# Side-chain swaps in a minibinder against the protease Prp

The binder covers a largely helical surface of Prp, a ribosomal processing cysteine protease from Bacillota. Much of this surface is nonpolar, with acidic and other polar side chains among the hydrophobic ones, and it extends onto neighboring strands and loops. The binder has 75 residues and touches Prp with all three of its helices.

Target sequence: MIKATIYHNSRKQLCGYCISGHAGFAQKGEDIVCAAVSILAINTVNAIEQLTTTHFHCNANEQKGGYLKIILSDAEKGINHDTELLLKAMVMGLEDLSKEYKKYIRLNYEEV

Starting binder: SRFLELLARSFQAAFRNMDPNNPARAAEAAIDILERYIEKLRDRIDDDDEDLIEFVVSNLESNIDVLKELIEELS

Co-folded model of the target and the binder:
Amino acid sequence: MIKATIYHNSRKQLCGYCISGHAGFAQKGEDIVCAAVSILAINTVNAIEQLTTTHFHCNANEQKGGYLKIILSDAEKGINHDTELLLKAMVMGLEDLSKEYKKYIRLNYEEV
Amino acid sequence: SRFLELLARSFQAAFRNMDPNNPARAAEAAIDILERYIEKLRDRIDDDDEDLIEFVVSNLESNIDVLKELIEELS
Repeated sequence: MIKATIYHNSRKQLCGYCISGHAGFAQKGEDIVCAAVSILAINTVNAIEQLTTTHFHCNANEQKGGYLKIILSDAEKGINHDTELLLKAMVMGLEDLSKEYKKYIRLNYEEV
Repeated sequence: SRFLELLARSFQAAFRNMDPNNPARAAEAAIDILERYIEKLRDRIDDDDEDLIEFVVSNLESNIDVLKELIEELS
């Protein structure tokens, strides 16, 4: 089961995410979903780094099925348009995956 | 960048655990997912956001090319 948590601030702006996979790629549907989720999540943080001035904290660990957590710095001051758009684009993809592959990915939202 | 290294390790892990009789099929399915996602991104481009979204699309297309090369190596 892939777990994806989307973080938002008190203004309802997206301000981070946490993706955790696991070692159970033995099932056919999990390998497809894991590849897609990894691409969406990693390309999003790469785009934030390359195209925006937004700073973030990143915790990544490939042990125990993979872990990636991104938290934008100073999110309470507001999230710029470009960073928010990049996060919204990623979330659109994750929502579609969670609807299509319900057995393999759980998507939830948390306020930080 | 460190993020591209994380992506490469994720692909290596995924392919090690894929169906050993037909590992290319999982990569083909991942390509289909990414191509549909690119279509949705392009359908939602505002004129002001075009450069940002095309950067994301360009990266996704590069990932698709990597998957296509892996399919050739696995076939």

All structures and outcomes here are computed, and none has been checked by experiment. Each mutant is made from and compared with the template, meaning the best design so far.

## N17A and D49E

With N17A and D49E, predicted affinity falls. In the template, binder Asn17 rests against target Phe25, while Asp49, in a binder loop, hydrogen-bonds to target His81 and touches Leu85. The mutant cannot be placed reliably on Prp, so the loss cannot be traced to either swap.

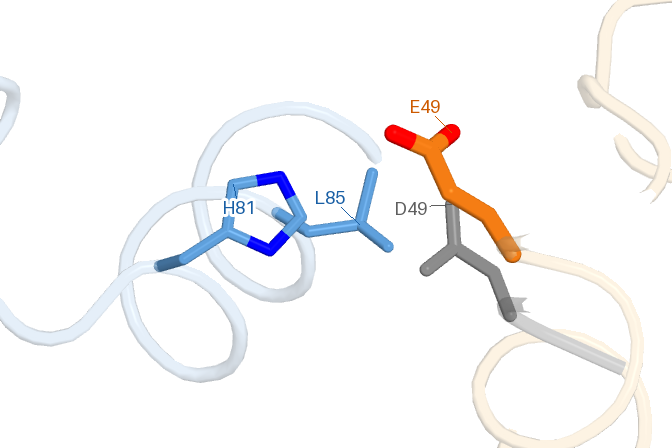
The D49E swap near target His81 and Leu85, with the old side chain gray, the new one orange and target residues blue. Here and below, any dashes link polar atoms that lie close in one sampled model; the description keeps to bonds found in a majority of the models.

## D49Y

The predicted effect of D49Y is negative. Binder Asp49 lies close to the like charge of target Asp82, and tyrosine would remove that repulsion. The short aspartate's hydrogen bond to target His81 may be worth more, although the mutant's placement is too uncertain to confirm this.

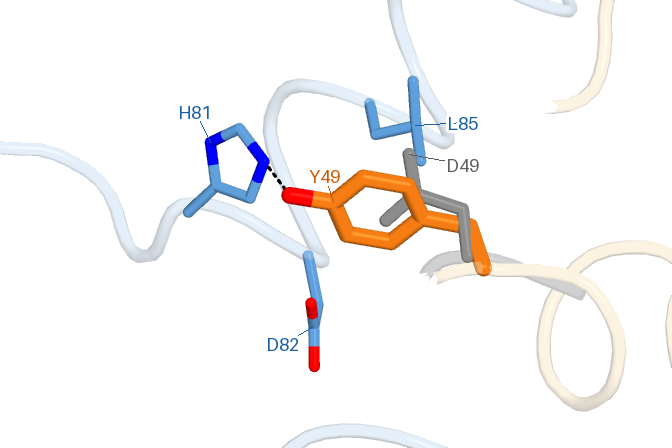
D49Y beside target His81, Asp82 and Leu85.

## K40V and L60T

Pairing K40V with L60T makes predicted affinity fall sharply. Lys40, on the binder's second helix, lies along target Met92 and forms a salt bridge with Asp96, which valine cannot do. Binder Leu60 only grazes target Ile39 and Asn43. The lost charge is a plausible cause, but no dependable complex emerges and L60T may contribute.

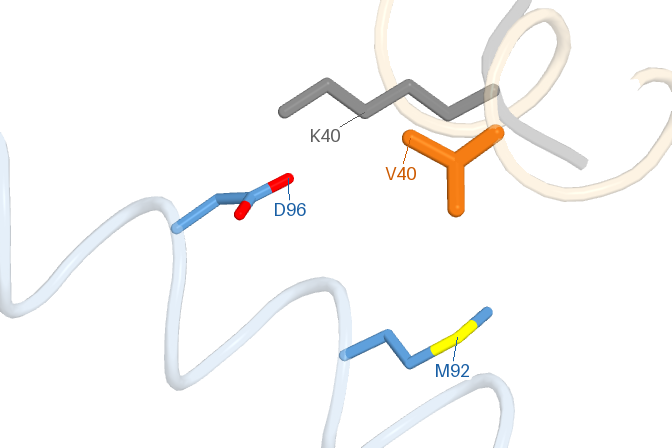
K40V with target Met92 and Asp96.

## A30L

With A30L, predicted affinity rises sharply. Ala30, on the binder's second helix, scarcely reaches target Ile32 and Ala35, whereas leucine settles against Ala35, Ala36 and Ile39. The small target alanines probably leave room for a larger nonpolar side chain to bury more surface. This apparently outweighs contacts lost elsewhere, such as that of binder Ile33 with target Ile32. The mutant becomes the template.

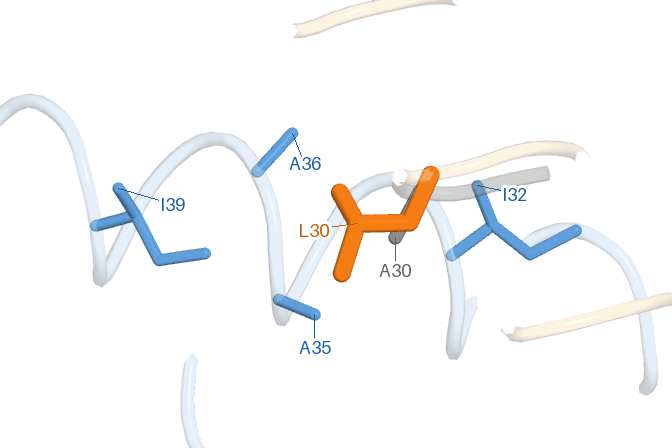
A30L among target Ile32, Ala35, Ala36 and Ile39.

## Y37M

The swap Y37M has a negative predicted effect. Tyr37, also on the second binder helix, fits against target Leu40, Ala89, Met92 and Gly93 and hydrogen-bonds to the Ala89 backbone. Methionine keeps target Leu40 and reaches Leu97 but gives up the rest, suggesting that hydrophobicity alone is insufficient here.

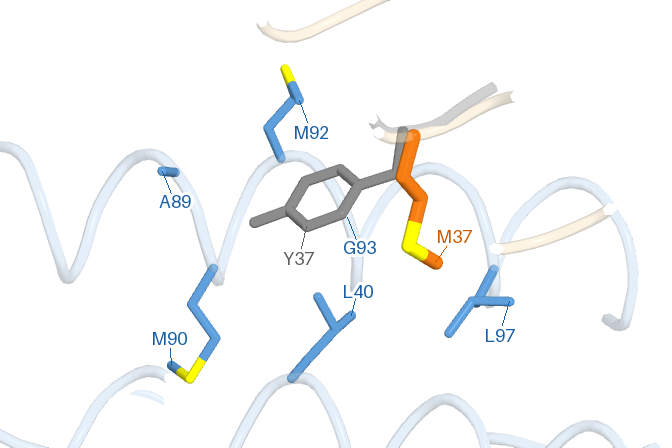
Y37M with target Leu40, Ala89, Met92, Gly93 and Leu97.

## A26V, I33G, L34M and K40R

Predicted affinity falls when A26V, I33G, L34M and K40R are combined. Along the second binder helix, Val26 meets target Asp31 and Ile32, Met34 retains target Ile39, and Arg40 keeps the bridge to target Asp96. Gly33, however, loses isoleucine's contact with target Tyr101. Glycine also tends to destabilize helices, making it a likely but unproven cause.

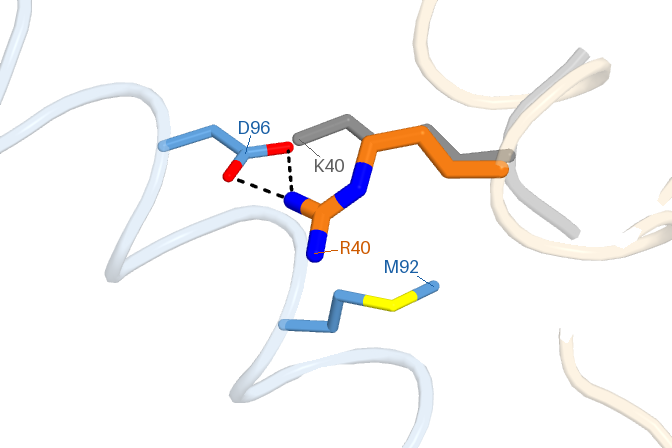
K40R beside target Met92 and Asp96.

## S10V and N59D

Together, S10V and N59D have a positive predicted effect. Ser10, on the first binder helix, has no lasting contact, while valine lies against target Ser38. On the third helix, Asp59 only skims target Asn43 and Asn46. Binder Phe3 and Leu6 also gain contacts, so the first helix may sit more snugly. Both swaps enter the template.

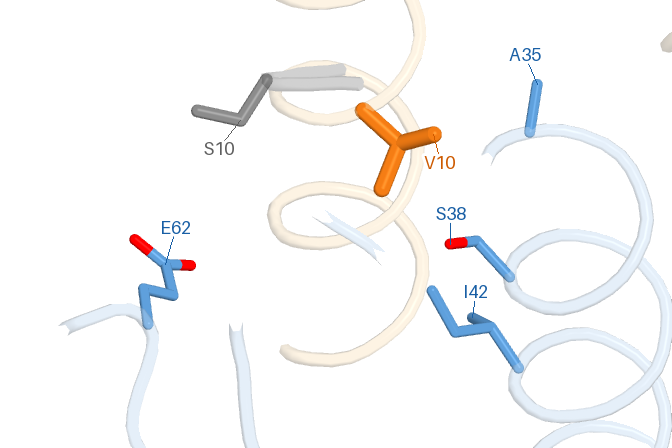
S10V with target Ala35, Ser38, Ile42 and Glu62.

## F3N and L34S

For F3N with L34S, the predicted effect is negative. The ring of binder Phe3 spans target Val45, Asn46, Glu49, Phe56 and Cys58, where helix meets strand, but asparagine retains only Asn46. Binder Ser34 loses leucine's contact with target Ile39. Each swap trades nonpolar bulk for a smaller polar group, and either could explain the result.

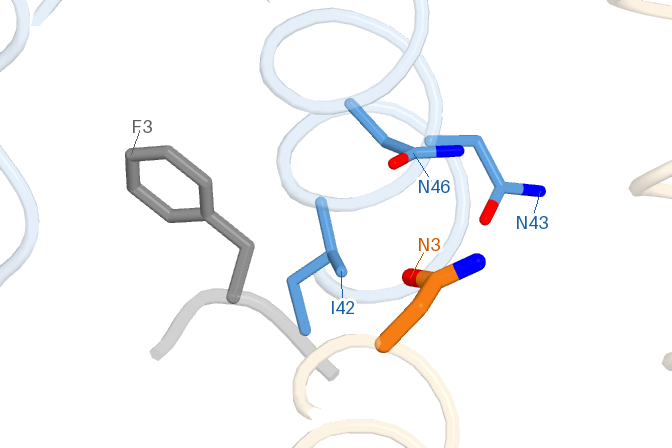
F3N near target Ile42, Asn43 and Asn46, with the old binder laid onto the new pose.

## Q12R

Q12R leaves predicted affinity essentially unchanged. Neither glutamine nor arginine at this site on the first binder helix engages Prp consistently, which probably explains the indifference to added charge. The template keeps Gln12.

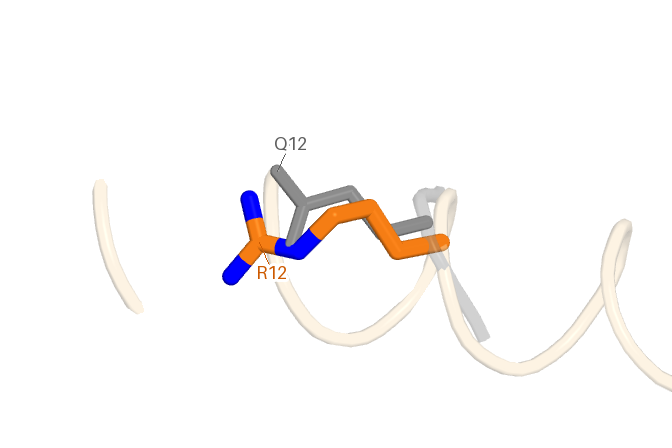
Q12R, with no target residue close enough to draw.

## A14V, Y37Q, L41Y and F55M

The predicted effect of A14V, Y37Q, L41Y and F55M is strongly negative. Binder Gln37 loses tyrosine's packing and its hydrogen bond to target Ala89, although the new Tyr41 bonds to that backbone instead. Binder Met55 keeps target Leu51 but loses Ala47 and Gln50, and position 14 exchanges target Phe25 for Asp31. The replacement hydrogen bond seems unable to offset the lost aromatic packing.

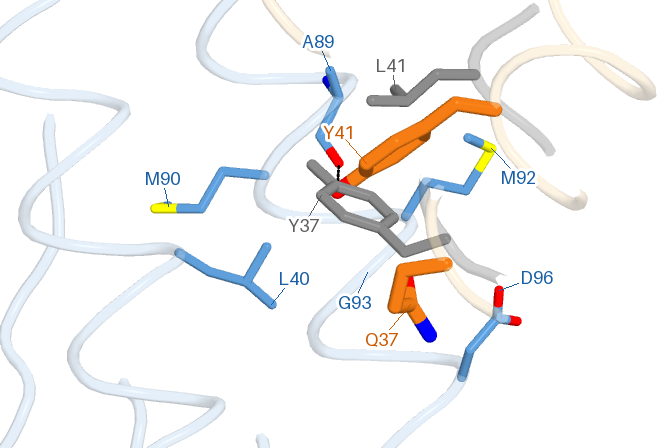
Y37Q and L41Y with target Leu40, Ala89, Met92, Gly93 and Asp96.

## F3K, Y37E, R44E and I45M

In the mutant carrying F3K, Y37E, R44E and I45M, predicted affinity falls. Binder Lys3 touches target Ile42 and Asn46 but leaves most of the phenylalanine's patch. Binder Glu37 gives up the ring's contacts and brings a like charge near target Asp96. These costs probably dominate, even though binder Glu44 still touches target Met92 and Met45 newly reaches target Leu85 and Ala89.

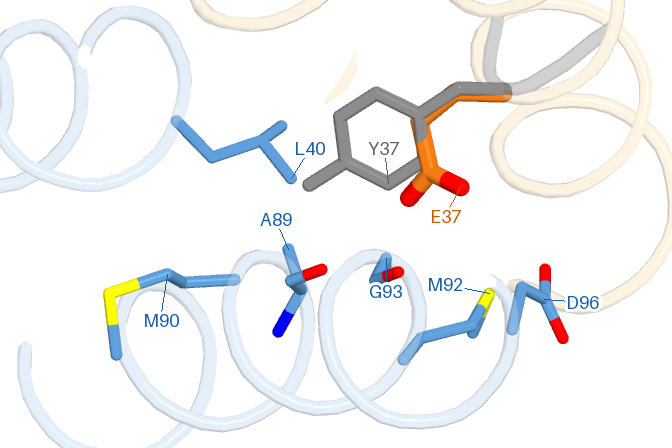
Y37E near target Leu40, Ala89, Met92, Gly93 and Asp96.

## K68R

The predicted effect of K68R is neutral. The swap preserves the charge at a site on the third binder helix where neither side chain has a stable partner on Prp. It is not carried forward.

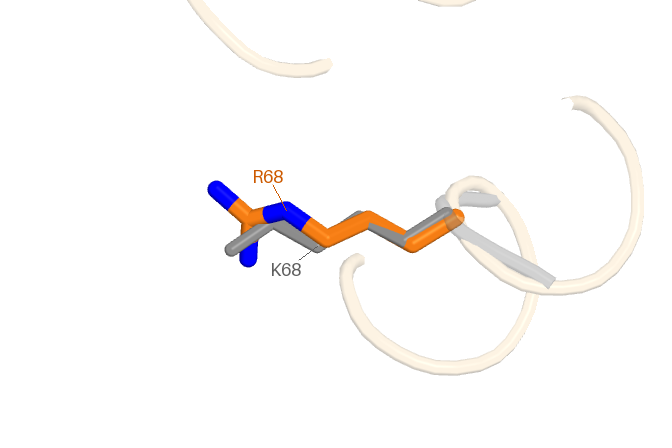
K68R, with no target residue within drawing range.

## N17A and N22D

Predicted affinity rises with N17A and N22D. Binder Ala17 gives up target Phe25 and merely brushes Asp31, while loop position 22 has no persistent contact before or after. These local changes do not explain the gain. Elsewhere, binder Ile33 reaches target Ala36 and binder Asp59 hydrogen-bonds to target Asn46, so the benefit may be indirect. The template takes both swaps.

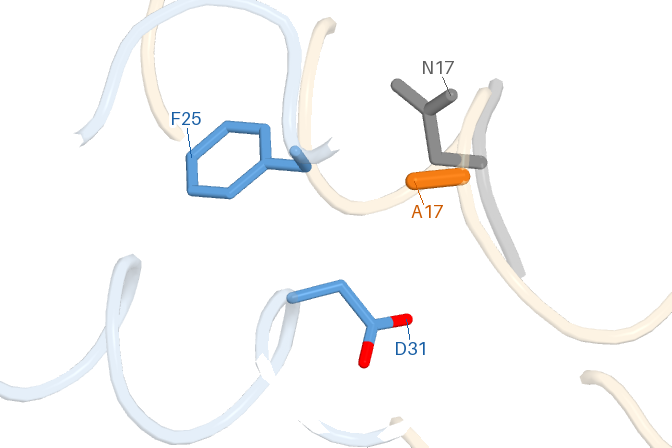
N17A beside target Phe25 and Asp31.

## A26F, L30V, I33D and D59Q

Combining A26F, L30V, I33D and D59Q has a strongly negative predicted effect. No reliable complex results, so only the template offers clues. Valine shortens the binder leucine that covers target Ala35, Ala36 and Ile39, and Asp33 would bring charge toward target Leu97 and Tyr101. Binder Phe26 might also crowd target Ile32, and Gln59 might disturb the bond to target Asn46.

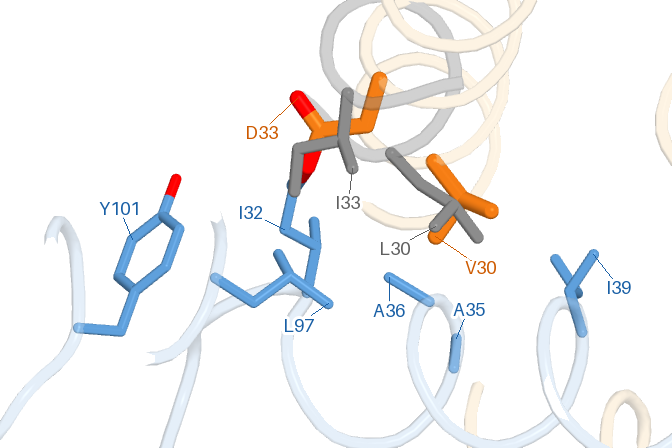
L30V and I33D with target Ile32, Ala35, Ala36, Ile39, Leu97 and Tyr101.

## L6D and A17G

With L6D and A17G, predicted affinity falls. Binder Leu6 lies against target Ile42 and Glu62, and aspartate holds neither contact. A short acid is probably a poor match for both a hydrophobic neighbor and an acidic one. Binder Gly17 grazes target Asp31 as alanine does, but may loosen the first helix.

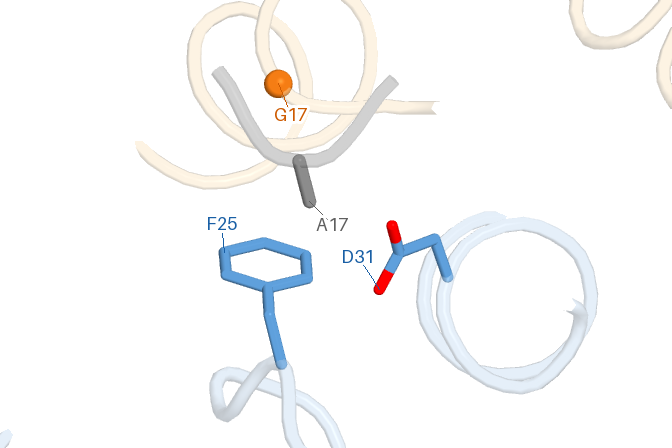
A17G near target Phe25 and Asp31.

## K40R

On its own, K40R leaves predicted affinity about level. Like lysine, the binder's arginine lies along target Met92 and pairs with Asp96, so either long, positive side chain appears to serve. This suggests that the earlier loss in the mutant containing I33G owes little to K40R. The template retains lysine.

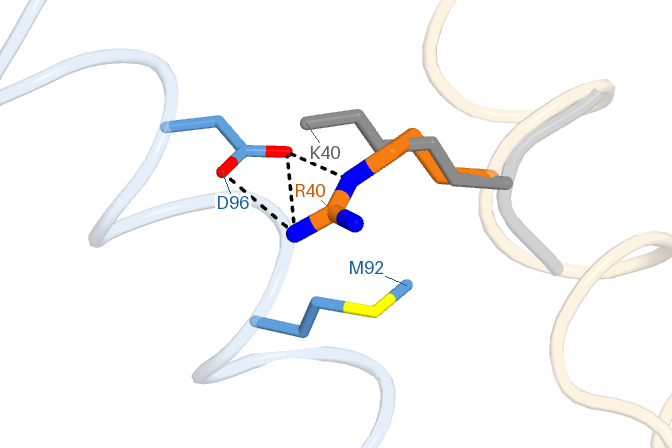
K40R with target Met92 and Asp96.

## A26V and D49P

The predicted effect of A26V with D49P is negative. Binder Val26 adds target Asp31 to the existing contact with Ile32, and Pro49 still touches target Leu85. However, the binder shifts, parting its Leu6 from target Ile42 and its Leu7 from target Ile39. A stiffer loop or the extra bulk at position 26 could drive that movement.

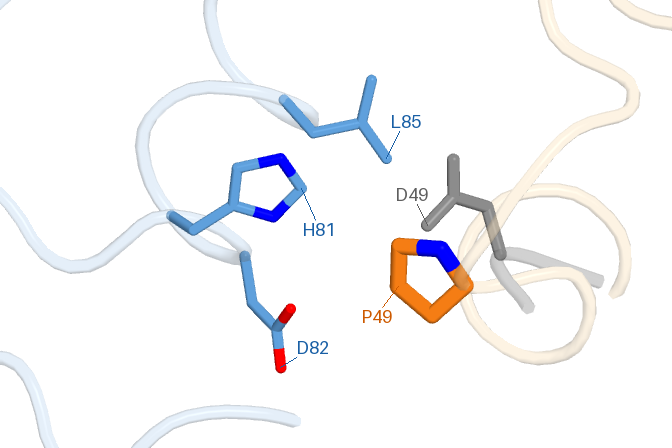
D49P beside target His81, Asp82 and Leu85.

## L6M, A14V, Y37H and K40R

When L6M, A14V, Y37H and K40R are combined, predicted affinity rises. Binder Met6 keeps target Ile42 and trades Glu62 for the nonpolar Leu68. Binder His37 loses target Leu40 but preserves the Ala89 backbone bond and the packing against Met92 and Gly93. Binder Arg40 maintains the salt bridge, and Val14 only brushes target Ala35. Methionine's more hydrophobic setting may help, but no swap can be credited alone. All four join the template.

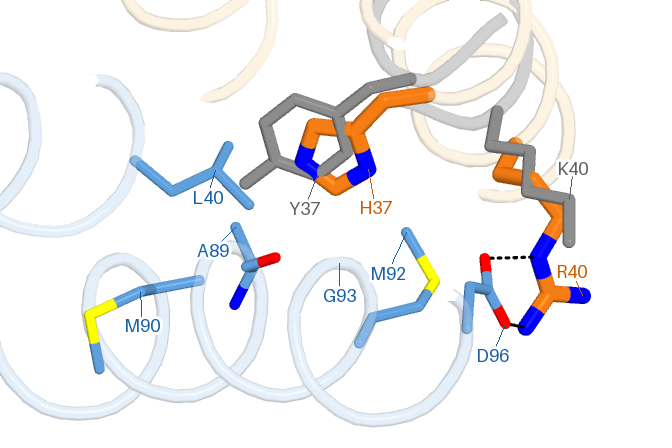
Y37H and K40R with target Leu40, Ala89, Met92, Gly93 and Asp96.

## F3L, V10T, L30W and R40I

With F3L, V10T, L30W and R40I, predicted affinity falls steeply. The mutant has no trustworthy placement, so explanations are tentative. In the binder, Ile40 cannot form a salt bridge with target Asp96, and Trp30 may overfill the space beside target Ala35 and Ala36. Leu3 also removes the ring that meets target Phe56, while Thr10 makes a packed site more polar. The template stands.

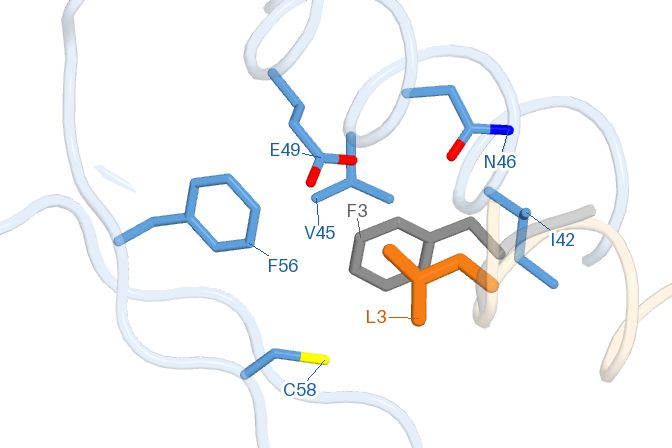
F3L with target Ile42, Val45, Asn46, Glu49, Phe56 and Cys58.

## The resulting design

The best design carries L6M, S10V, A14V, N17A, N22D, A30L, Y37H, K40R and N59D. Its predicted affinity is far above that of the starting binder, and its interface is modelled with confidence.

Final binder: SRFLEMLARVFQAVFRAMDPNDPARAAEALIDILERHIERLRDRIDDDDEDLIEFVVSDLESNIDVLKELIEELS

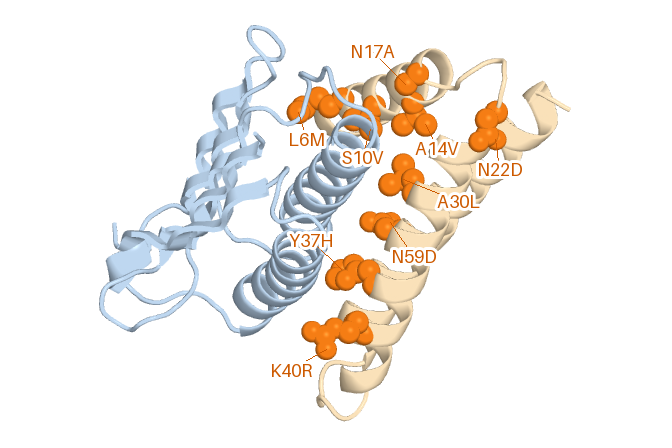
The whole final complex, with the target pale blue, the binder pale orange and side chains that differ from the start as orange spheres.

## What Prp wants from a binder

The predictions favor nonpolar coverage of the target helix bearing Ala35, Ala36, Ile39 and Ile42. Leucine at binder position 30 is the clearest single gain, and binder Met6, Leu7, Val10, Phe11 and Leu34 cover the same stretch. Beyond it, binder Phe3 reaches target Phe56, binder Ile33 meets target Leu97 and Tyr101, and binder Leu52 and Phe55 rest against target Leu51. Support for these other positions comes only from contacts or combined swaps.

Among polar contacts, the predictions favor a ring that can donate a hydrogen bond at binder position 37, tyrosine or histidine, facing the target Ala89 backbone. They also favor lysine or arginine at 40, opposite target Asp96, and keeping aspartate at 49, near target His81. The swaps at positions 12 and 68, which lack stable contacts, make little difference.

The changes to avoid are those that accompany predicted losses: glycine, small polar groups or charges at the binder's hydrophobic positions 3, 6, 33 and 34, removal of the ring at 37, and removal of the positive charge at 40. Valine and tryptophan at 30 appear only in combinations that fare much worse, so leucine remains the best-supported choice there.